User: The target is an archaeal protein containing the N-terminal domain of glycoside hydrolase family 57, and the binder is a minibinder of 65 residues. Here are the two sequences.
Target: MIYWALLLHAYQPPTQLPGVVRKIVNESYRPLITLYREMPEAKVTWNICGSLTDILYDFGFTDILEGLEDLARNGQIEFTGSAKYHPILPLIPEGEIKRQIELNIKTNKNFFGDAFKPLGFFLPELAYGKRVVKPIAETGALDLRGSPAG
Starting binder: SHSDRIILIVIDPGRVRVSVIDDDGDIYVLDAERRISRYGSSSEPDEEIVPLARLLWRLFFPNLQ

The predicted pose of the binder on its target:
Amino acid sequence: MIYWALLLHAYQPPTQLPGVVRKIVNESYRPLITLYREMPEAKVTWNICGSLTDILYDFGFTDILEGLEDLARNGQIEFTGSAKYHPILPLIPEGEIKRQIELNIKTNKNFFGDAFKPLGFFLPELAYGKRVVKPIAETGALDLRGSPAG
Amino acid sequence: SHSDRIILIVIDPGRVRVSVIDDDGDIYVLDAERRISRYGSSSEPDEEIVPLARLLWRLFFPNLQ
């Protein structure tokens, strides 16, 4: 028997052209949000990097942000932790790993409020190295007891 | 012996990419050009994962067929 977990990963580089972002929103993010609104029993994990959250707001796609918040509040999506700018975490200093995770939490809480309650952690490019474990744990991304958000 | 398998599927709509992480930790990436790459230590490709990745790609990106 195969059990599979589905994750939707949302990232665009901060320098991405507005026309490209609009195309991806119209062809992917908006239809996916519409689909989950129409199927209340459907659930998925969403990873959204905080830099994309900023881009969506700055380019006027607040309907995407509101849609994600609504779906999170009704239990259809669960957010993950990650790093704000999608760096390859094993390749940067531990202090920068922590800063990136903290920036991601700050940005996504600013836009989604208490609907942003991430469980689990998404590694940019799925890049793992043992040195990422400690800084991820120190930010509370793997352990919610006494998390910085409290 | 029989065992349940747990795999992770990552859909990246912006890059038109499907990634599947199998229970041995190998990562299969099917990209926008429909090329598949495998990263990990297993000596042979998993015969179930590659067809699954291709199916998921078609399901999530049907307009690119």
How does the starting design sit on the target?

Expert: Its first strand, from Arg5 to Asp12, lines up along the target's strand from Ile2 to His9. Backbone hydrogen bonds tie binder residues 5, 7, 9 and 11 to the target's Met1, Tyr3, Ala5, Leu7 and His9. Side chains fill in around them: Ile7 and Ile9 rest against the target's Trp4, Ile11 against its Leu6 and Leu8, and Asp12 against its His9. On the binder's helix, Phe60 meets the target's Leu6. To one side, binder Arg15 and Arg17 form salt bridges with the target's Glu125, while Ile21 and Ile27 lie against its Leu126. All of this is computed, not measured: the structures are predictions, and the effect of each sequence change is read from how a structure prediction model scores the interface.

User: Start with a double mutation: serine in place of His2 and lysine in place of Arg5. His2, in the leading loop, has no lasting contact. Arg5 opens the first strand, with backbone hydrogen bonds to the target's Met1 and Tyr3 and its side chain against Ile2.

Expert: The pair is about as likely to bind as the starting design, by the model, so the baseline stays put. Lys5 repeats every contact of Arg5, and Ser2 is as idle as His2. Lysine is also long and positively charged, which probably explains why so little changes.

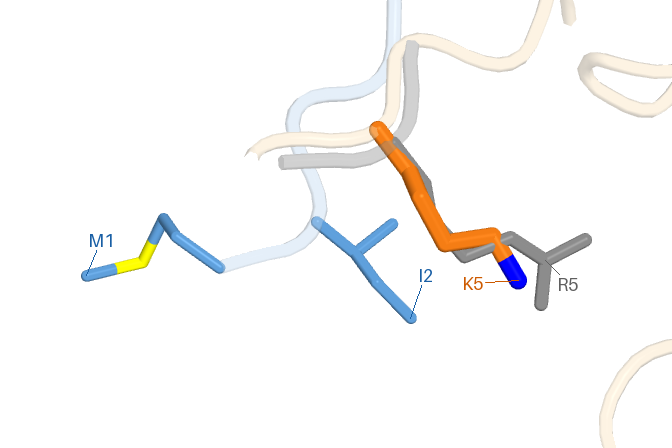
Lysine in place of Arg5, with the target's Met1 and Ile2; the old side chain is gray, the new one orange and the target's residues blue. Here and below, any dashes link polar atoms that lie close in one sampled model; the text counts only contacts that most of the models share.

User: Next, phenylalanine in place of Leu56. This helix residue faces the target's strand but makes no lasting contact with it.

Expert: This design is more likely to bind, by the model, and becomes the baseline. Phe56 now lies against the target's Trp4 and Leu6, although Ile7 gives up its own contact with Trp4. A larger, aromatic side chain plausibly covers greasy surface that leucine leaves open.

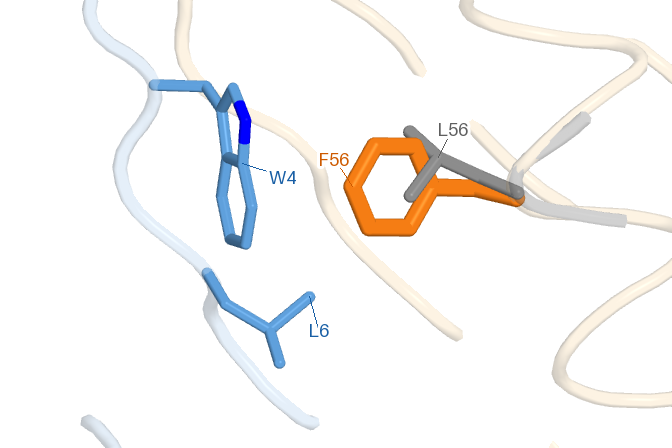
Phenylalanine in place of Leu56, with the target's Trp4 and Leu6.

User: What about glutamate in place of Ser3? That loop residue only grazes the target's Met1.

Expert: By the model, binding is about as likely as before, and the mutation is not kept. Glu3 grazes Met1 just as lightly. With so little contact before or after, the added negative charge seems to have little to act on.

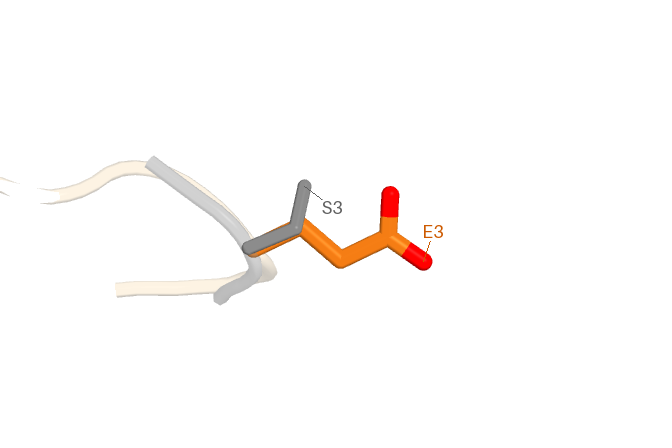
Glutamate in place of Ser3, with no target residue close enough to be drawn.

User: Then glutamine in place of Glu48, a helix residue that lies against the target's Ile2.

Expert: No real change: the design is about as likely to bind, by the model, and the baseline keeps Glu48. The contact with Ile2 thins to a light touch. Glutamine is close to glutamate in size but has no charge, so neither that charge nor the full contact seems to matter much here.

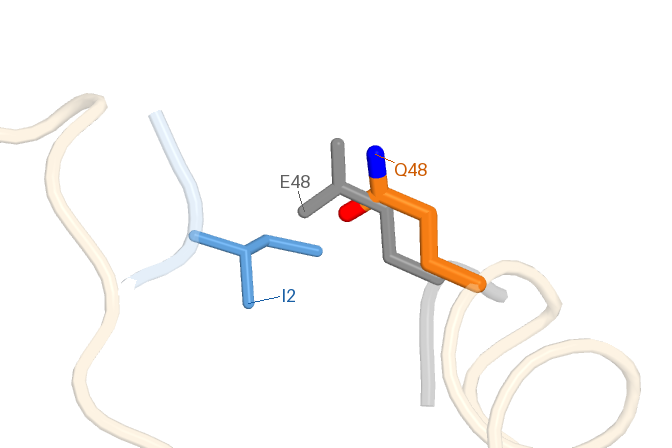
Glutamine in place of Glu48, with the target's Ile2.

User: Now lysine in place of Asp12, at the end of the first strand, where the aspartate sits against the target's His9.

Expert: This one is far less likely to bind, by the model, so Asp12 remains. The model no longer settles on a trustworthy placement for the binder, which leaves no new contacts to read. The mutation swaps a short negative side chain for a long positive one, and that reversal beside His9 is a reasonable suspect.

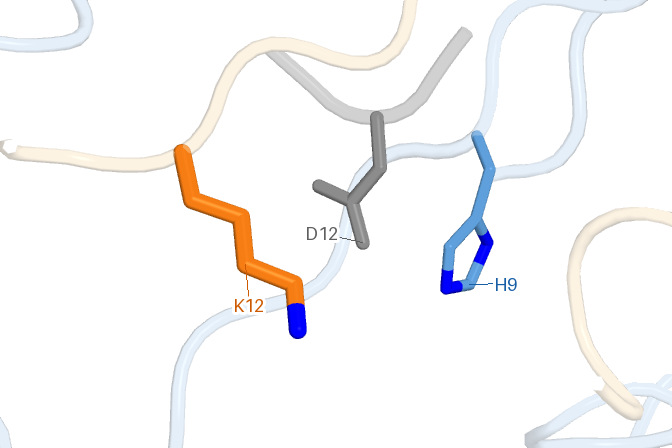
Lysine in place of Asp12, laid onto the earlier design's pose, with the target's His9.

User: Here is another pair: threonine in place of Ser19 and glutamine in place of Phe56. Ser19, on the second strand, lightly touches the target's Leu126, while Phe56 covers Trp4 and Leu6.

Expert: By the model, the pair is far less likely to bind, and neither mutation is carried forward. Again there is no dependable pose to inspect. Glutamine puts a polar group where an aromatic ring met greasy residues, which may well hurt, but the two mutations are not separated.

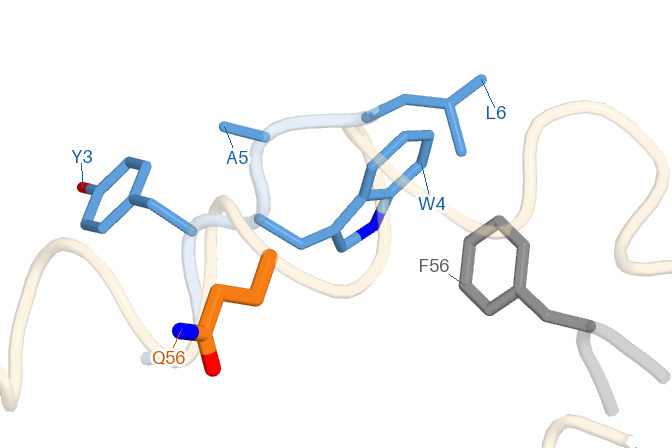
Glutamine in place of Phe56, laid onto the earlier design's pose, with the target's Tyr3, Trp4, Ala5 and Leu6.

User: Consider methionine in place of Ile9, mid-strand. The isoleucine touches the target's Trp4 and Leu6, and its backbone bonds to Ala5 and Leu7.

Expert: The design is less likely to bind, by the model, and Ile9 stays. Met9 keeps the backbone hydrogen bonds and the contact with Leu6 but loses Trp4, and Phe56 also drops its contact with Leu6. Methionine is greasy too, so the likelier issue is shape: its slimmer, more flexible chain may fill this spot less well.

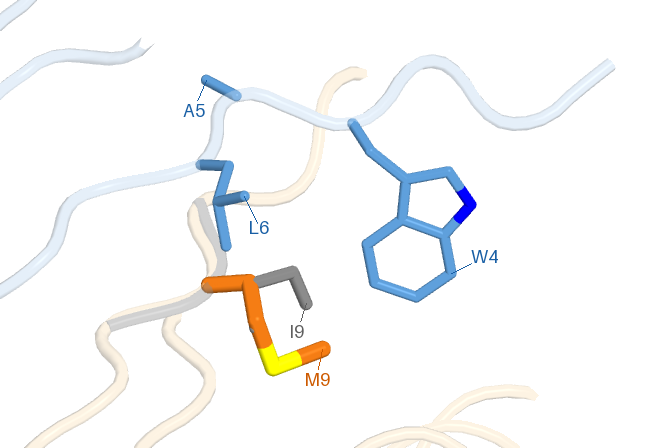
Methionine in place of Ile9, with the target's Trp4, Ala5 and Leu6.

User: Another double: arginine in place of Pro13 and alanine in place of Ser19. Pro13, in the loop after the first strand, lies against the target's Ser28 and Tyr29. Ser19 still just brushes Leu126.

Expert: It is far less likely to bind, by the model, so both old residues stay. No reliable pose comes out, and hence no contacts. A long, charged arginine may sit poorly in Pro13's place, though the pair can't tell us how much either mutation contributes.

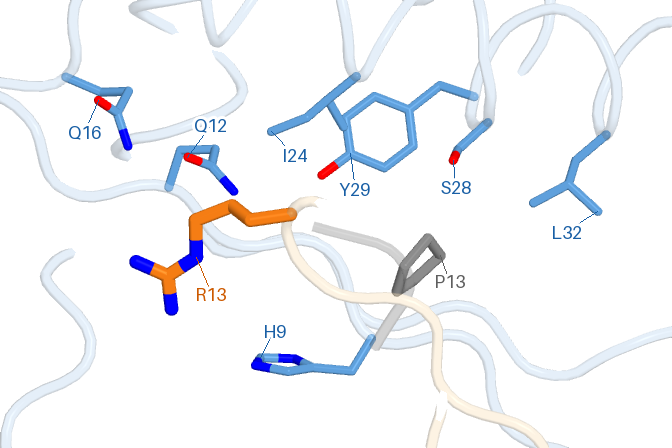
Arginine in place of Pro13, laid onto the earlier design's pose, with the target's His9, Gln12, Gln16, Ile24, Ser28, Tyr29 and Leu32.

User: Try the same loop position with leucine in place of Pro13, together with histidine in place of Asn63. Asn63, near the binder's end, has no lasting contact.

Expert: By the model this pair is more likely to bind, and both mutations join the baseline. Leu13 gains a backbone hydrogen bond with the target's His9 and reaches Tyr29, Leu32 and Trp46, while His63 settles against Glu27. A greasy side chain among mostly greasy neighbors is a sensible explanation, but His63 may share the credit.

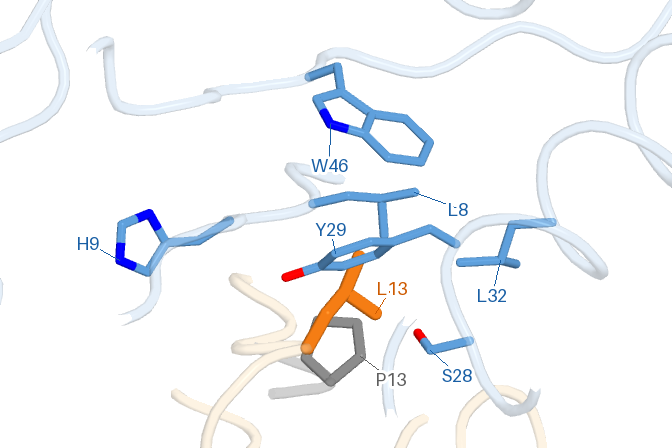
Leucine in place of Pro13, with the target's Leu8, His9, Ser28, Tyr29, Leu32 and Trp46.

User: Now glycine in place of Ile11 and tyrosine in place of Phe56. Ile11 covers the target's Leu6 and Leu8 and has backbone bonds to Leu7 and His9; Phe56 covers Trp4 and Leu6.

Expert: Binding becomes far less likely, by the model, and the baseline is unchanged. Gly11 keeps its backbone bonds but has no side chain to cover the leucines, and Tyr56 holds Leu6 while losing Trp4. Phe60 also loses Leu32. New contacts from Ile7 and Leu52 to Trp4, and from Leu13 to Leu8, don't make up for it. Lost greasy cover is the likely theme, with the shares unknown.

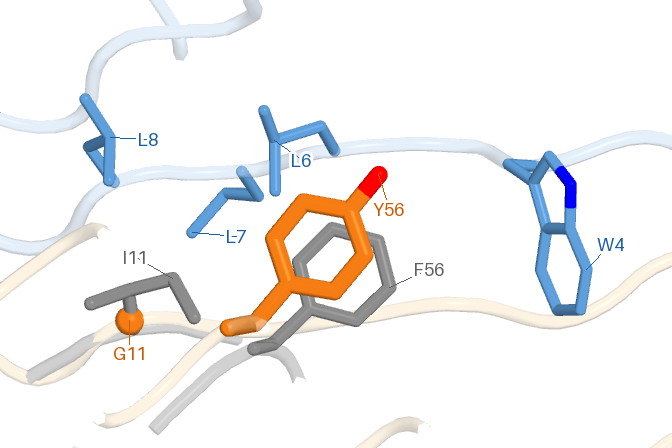
Glycine in place of Ile11 and tyrosine in place of Phe56, with the target's Trp4, Leu6, Leu7 and Leu8.

User: And tyrosine in place of Ile9 with histidine in place of Leu13? Ile9 still touches Trp4 and Leu6, and Leu13 holds Tyr29, Leu32 and Trp46.

Expert: The model rates this design far less likely to bind, so Ile9 and Leu13 both remain. It gives no pose worth trusting. Tyrosine is much bulkier than isoleucine, and histidine is more polar than leucine; either could be the trouble, and nothing here separates them.

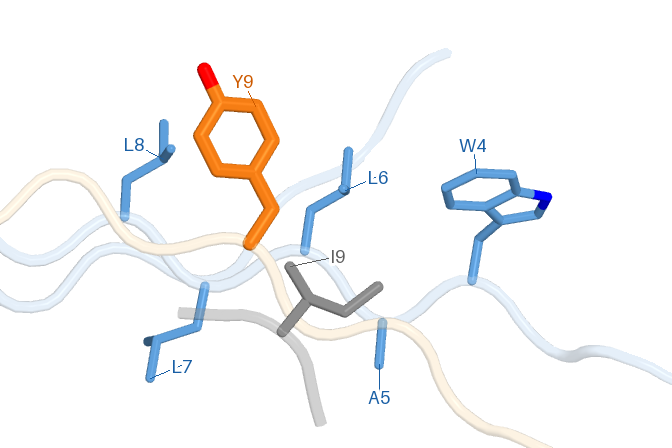
Tyrosine in place of Ile9, with the target's Trp4, Ala5, Leu6, Leu7 and Leu8.

User: Suppose position 13 takes an aromatic residue: tyrosine in place of Leu13, plus valine in place of Glu48, which lies against Ile2.

Expert: That pair is less likely to bind, by the model, and is set aside. Tyr13 keeps the backbone bond to His9 and touches Leu8, Ser28, Tyr29 and Trp46, but not Leu32, which Phe60 loses as well. Val48 still meets Ile2, and Arg15 gains a side-chain contact with Glu125. Tyrosine's size and polar hydroxyl may suit this spot less than leucine, though Val48 isn't ruled out.

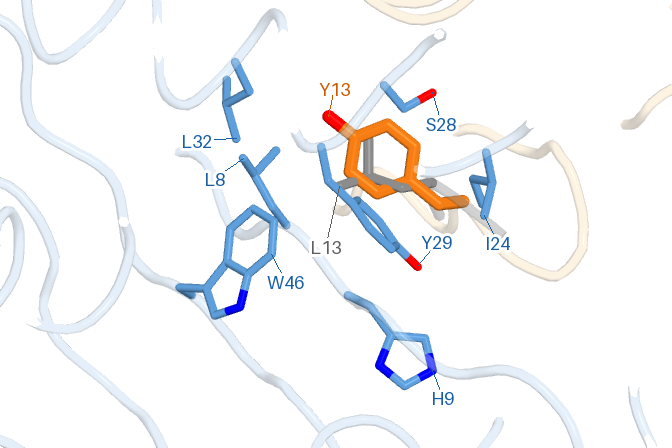
Tyrosine in place of Leu13, with the target's Leu8, His9, Ile24, Ser28, Tyr29, Leu32 and Trp46.

User: Then a smaller greasy residue: valine in place of Leu13, along with asparagine in place of Ile27, a third-strand residue that only skims the target's Leu126.

Expert: By the model, this is far less likely to bind, and the baseline holds. Val13 merely skims His9 and Ser28, losing the backbone bond and the contacts with Tyr29, Leu32 and Trp46. His63 lets go of Glu27, while Asn27 skims Leu126 as before. Valine is shorter than leucine and may not reach, but the asparagine's part stays open.

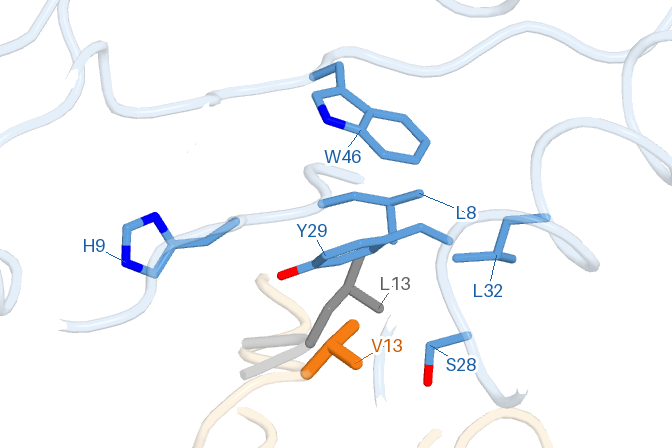
Valine in place of Leu13, with the target's Leu8, His9, Ser28, Tyr29, Leu32 and Trp46.

User: Next, threonine in place of Ile11 and phenylalanine in place of Arg15. Ile11 covers Leu6 and Leu8, and Arg15, in the loop, has its salt bridge with Glu125.

Expert: The result is far less likely to bind, by the model; neither mutation is kept. Thr11 retains the backbone bonds and Leu8 but loses Leu6. Phe15 finds no lasting partner, so the salt bridge is gone, and a new contact from Leu13 to Leu8 doesn't offset this. A more polar strand residue and a lost charge pair are both plausible causes.

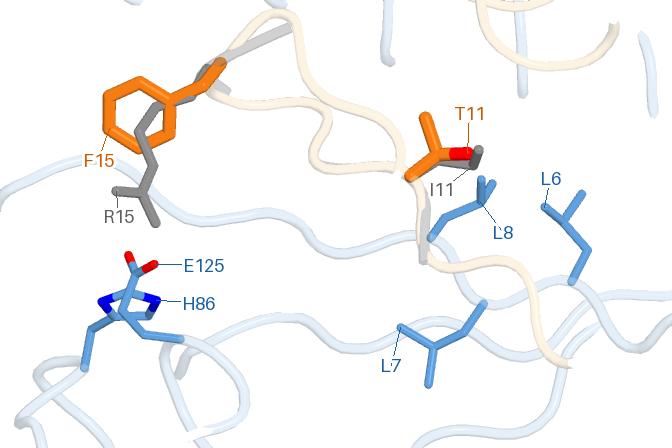
Threonine in place of Ile11 and phenylalanine in place of Arg15, with the target's Leu6, Leu7, Leu8, His86 and Glu125.

User: What does valine in place of Phe60 do? That helix residue covers the target's Leu6, Leu8 and Leu32.

Expert: It makes the design less likely to bind, by the model, so Phe60 stays. Val60 has no lasting contact with the target at all. Since this is a single mutation, the inference is cleaner: valine is probably too small to reach the leucines.

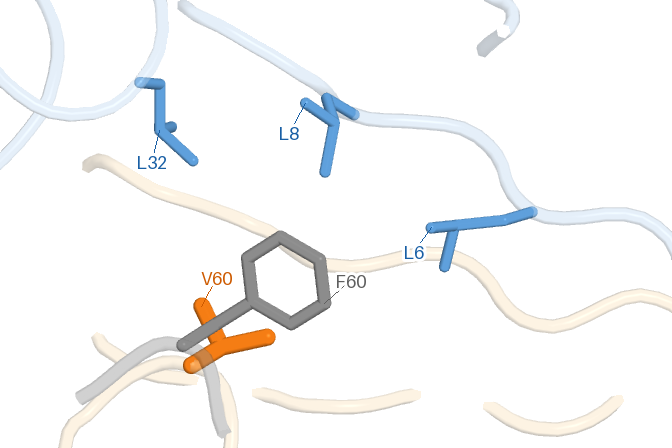
Valine in place of Phe60, with the target's Leu6, Leu8 and Leu32.

User: Now tyrosine in place of Ile6 and histidine in place of Arg38. Ile6, on the first strand, slightly touches the target's Tyr3; Arg38, on the fourth strand, has no lasting contact.

Expert: The model finds this pair more likely to bind, and it becomes the baseline. Tyr6 now lies firmly against Tyr3, and Ile7 regains Trp4. His38 touches nothing lasting. The larger aromatic side chain at position 6 is the visible gain, but His38 is not excluded as a contributor.

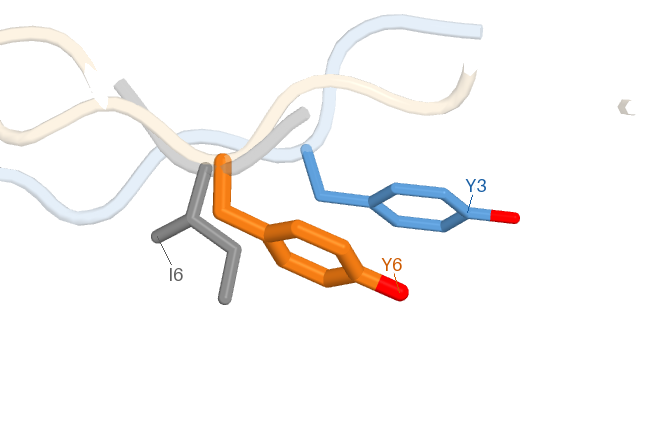
Tyrosine in place of Ile6, with the target's Tyr3.

User: Try leucine in place of Ile7, its neighbor, which touches the target's Ile2 and Trp4 and has backbone bonds to Tyr3 and Ala5.

Expert: Binding is about as likely as before, by the model, and Ile7 is retained. Leu7 reproduces the same contacts, as one might expect from two greasy side chains of equal size.

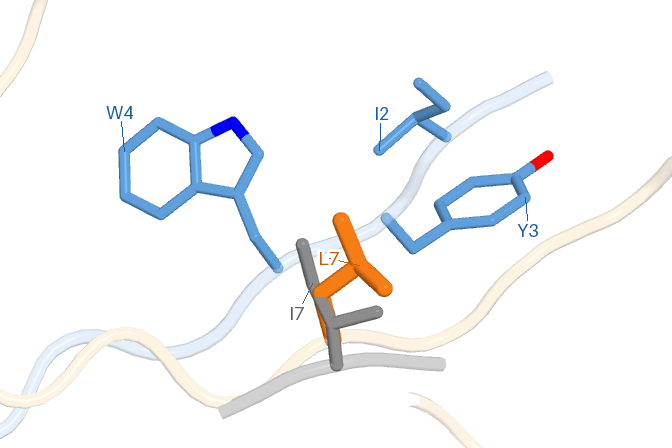
Leucine in place of Ile7, with the target's Ile2, Tyr3 and Trp4.

User: And histidine in place of Val16, on the second strand, where valine has no lasting contact?

Expert: This design is more likely to bind, by the model, and replaces the baseline. His16 itself touches nothing lasting on the target. The one listed gain is elsewhere: His63 now hydrogen-bonds to Glu27. How a change at position 16 would bring that about is not clear from the contacts.

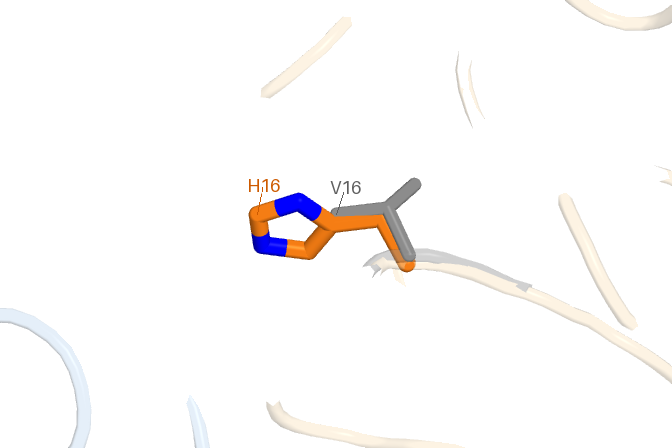
Histidine in place of Val16, with no target residue close enough to be drawn.

User: With His16 in place, does leucine in place of Ile7 behave differently? The isoleucine has the same contacts as before.

Expert: It doesn't: the two are about equally likely to bind, by the model, and Ile7 stays. Leu7 again matches the contacts with Ile2 and Trp4 and the backbone bonds to Tyr3 and Ala5. The position appears to accept either residue.

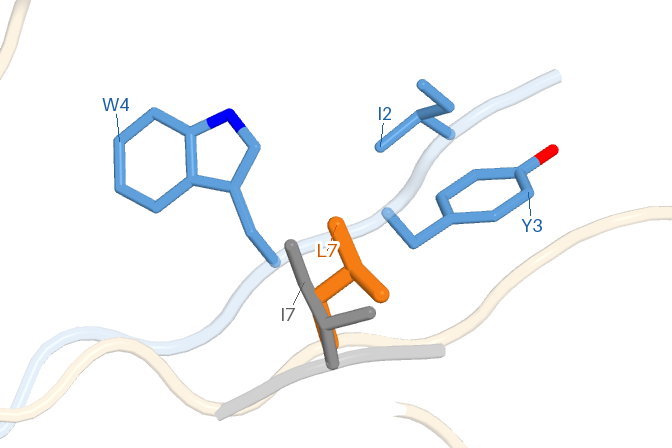
Leucine in place of Ile7 on the baseline carrying His16, with the target's Ile2, Tyr3 and Trp4.

User: So which design comes out on top?

Expert: The baseline with His16, which also carries Tyr6, Leu13, His38, Phe56 and His63. It is far more likely to bind than the starting design, by the model, though whether it really binds is unknown.
Final binder: SHSDRYILIVIDLGRHRVSVIDDDGDIYVLDAERRISHYGSSSEPDEEIVPLARLFWRLFFPHLQ

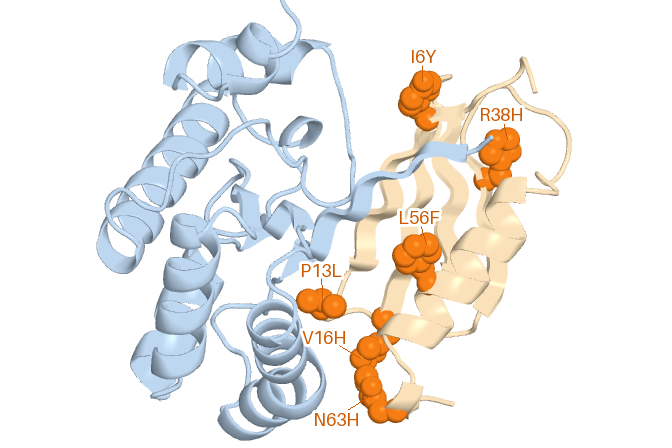
The whole final complex, with the target pale blue, the binder pale orange and the side chains that differ from the start shown as orange spheres.

User: What does this target want from a binder, then?

Expert: The predictions favor a strand that pairs with the target's own edge from Met1 to His9 and presents greasy side chains there. Backbone pairing alone doesn't seem to be enough: Met9, Gly11 and Thr11 all keep it, yet their designs fall behind. Position 9 favors isoleucine, with methionine weaker on its own. Position 11 also favors isoleucine, though glycine and threonine are tried only alongside other mutations. Position 7 takes isoleucine or leucine equally.

From the helix, large aromatic residues are favored. Phe56 improves on leucine, and Phe60 outdoes valine, each in a single mutation; glutamine and tyrosine at 56 come only in losing pairs. In the loop, Leu13 is the best choice seen, facing Tyr29, Leu32 and Trp46. Arginine, histidine, tyrosine and valine there all belong to losing pairs, so their individual costs are uncertain.

Charge matters in places. Keep Asp12 near the target's His9 and avoid lysine there. Keeping Arg15 opposite Glu125 looks prudent, although its loss is tested only together with Thr11; Arg17 makes the same kind of salt bridge but is never varied. Tyr6 against Tyr3 and His63 near Glu27 look helpful, each having arrived with a partner mutation. Positions 3, 5 and 48 look more forgiving: glutamate at 3 and glutamine at 48 change little, as does lysine at 5 alongside Ser2. His16 helps for reasons the contacts leave open.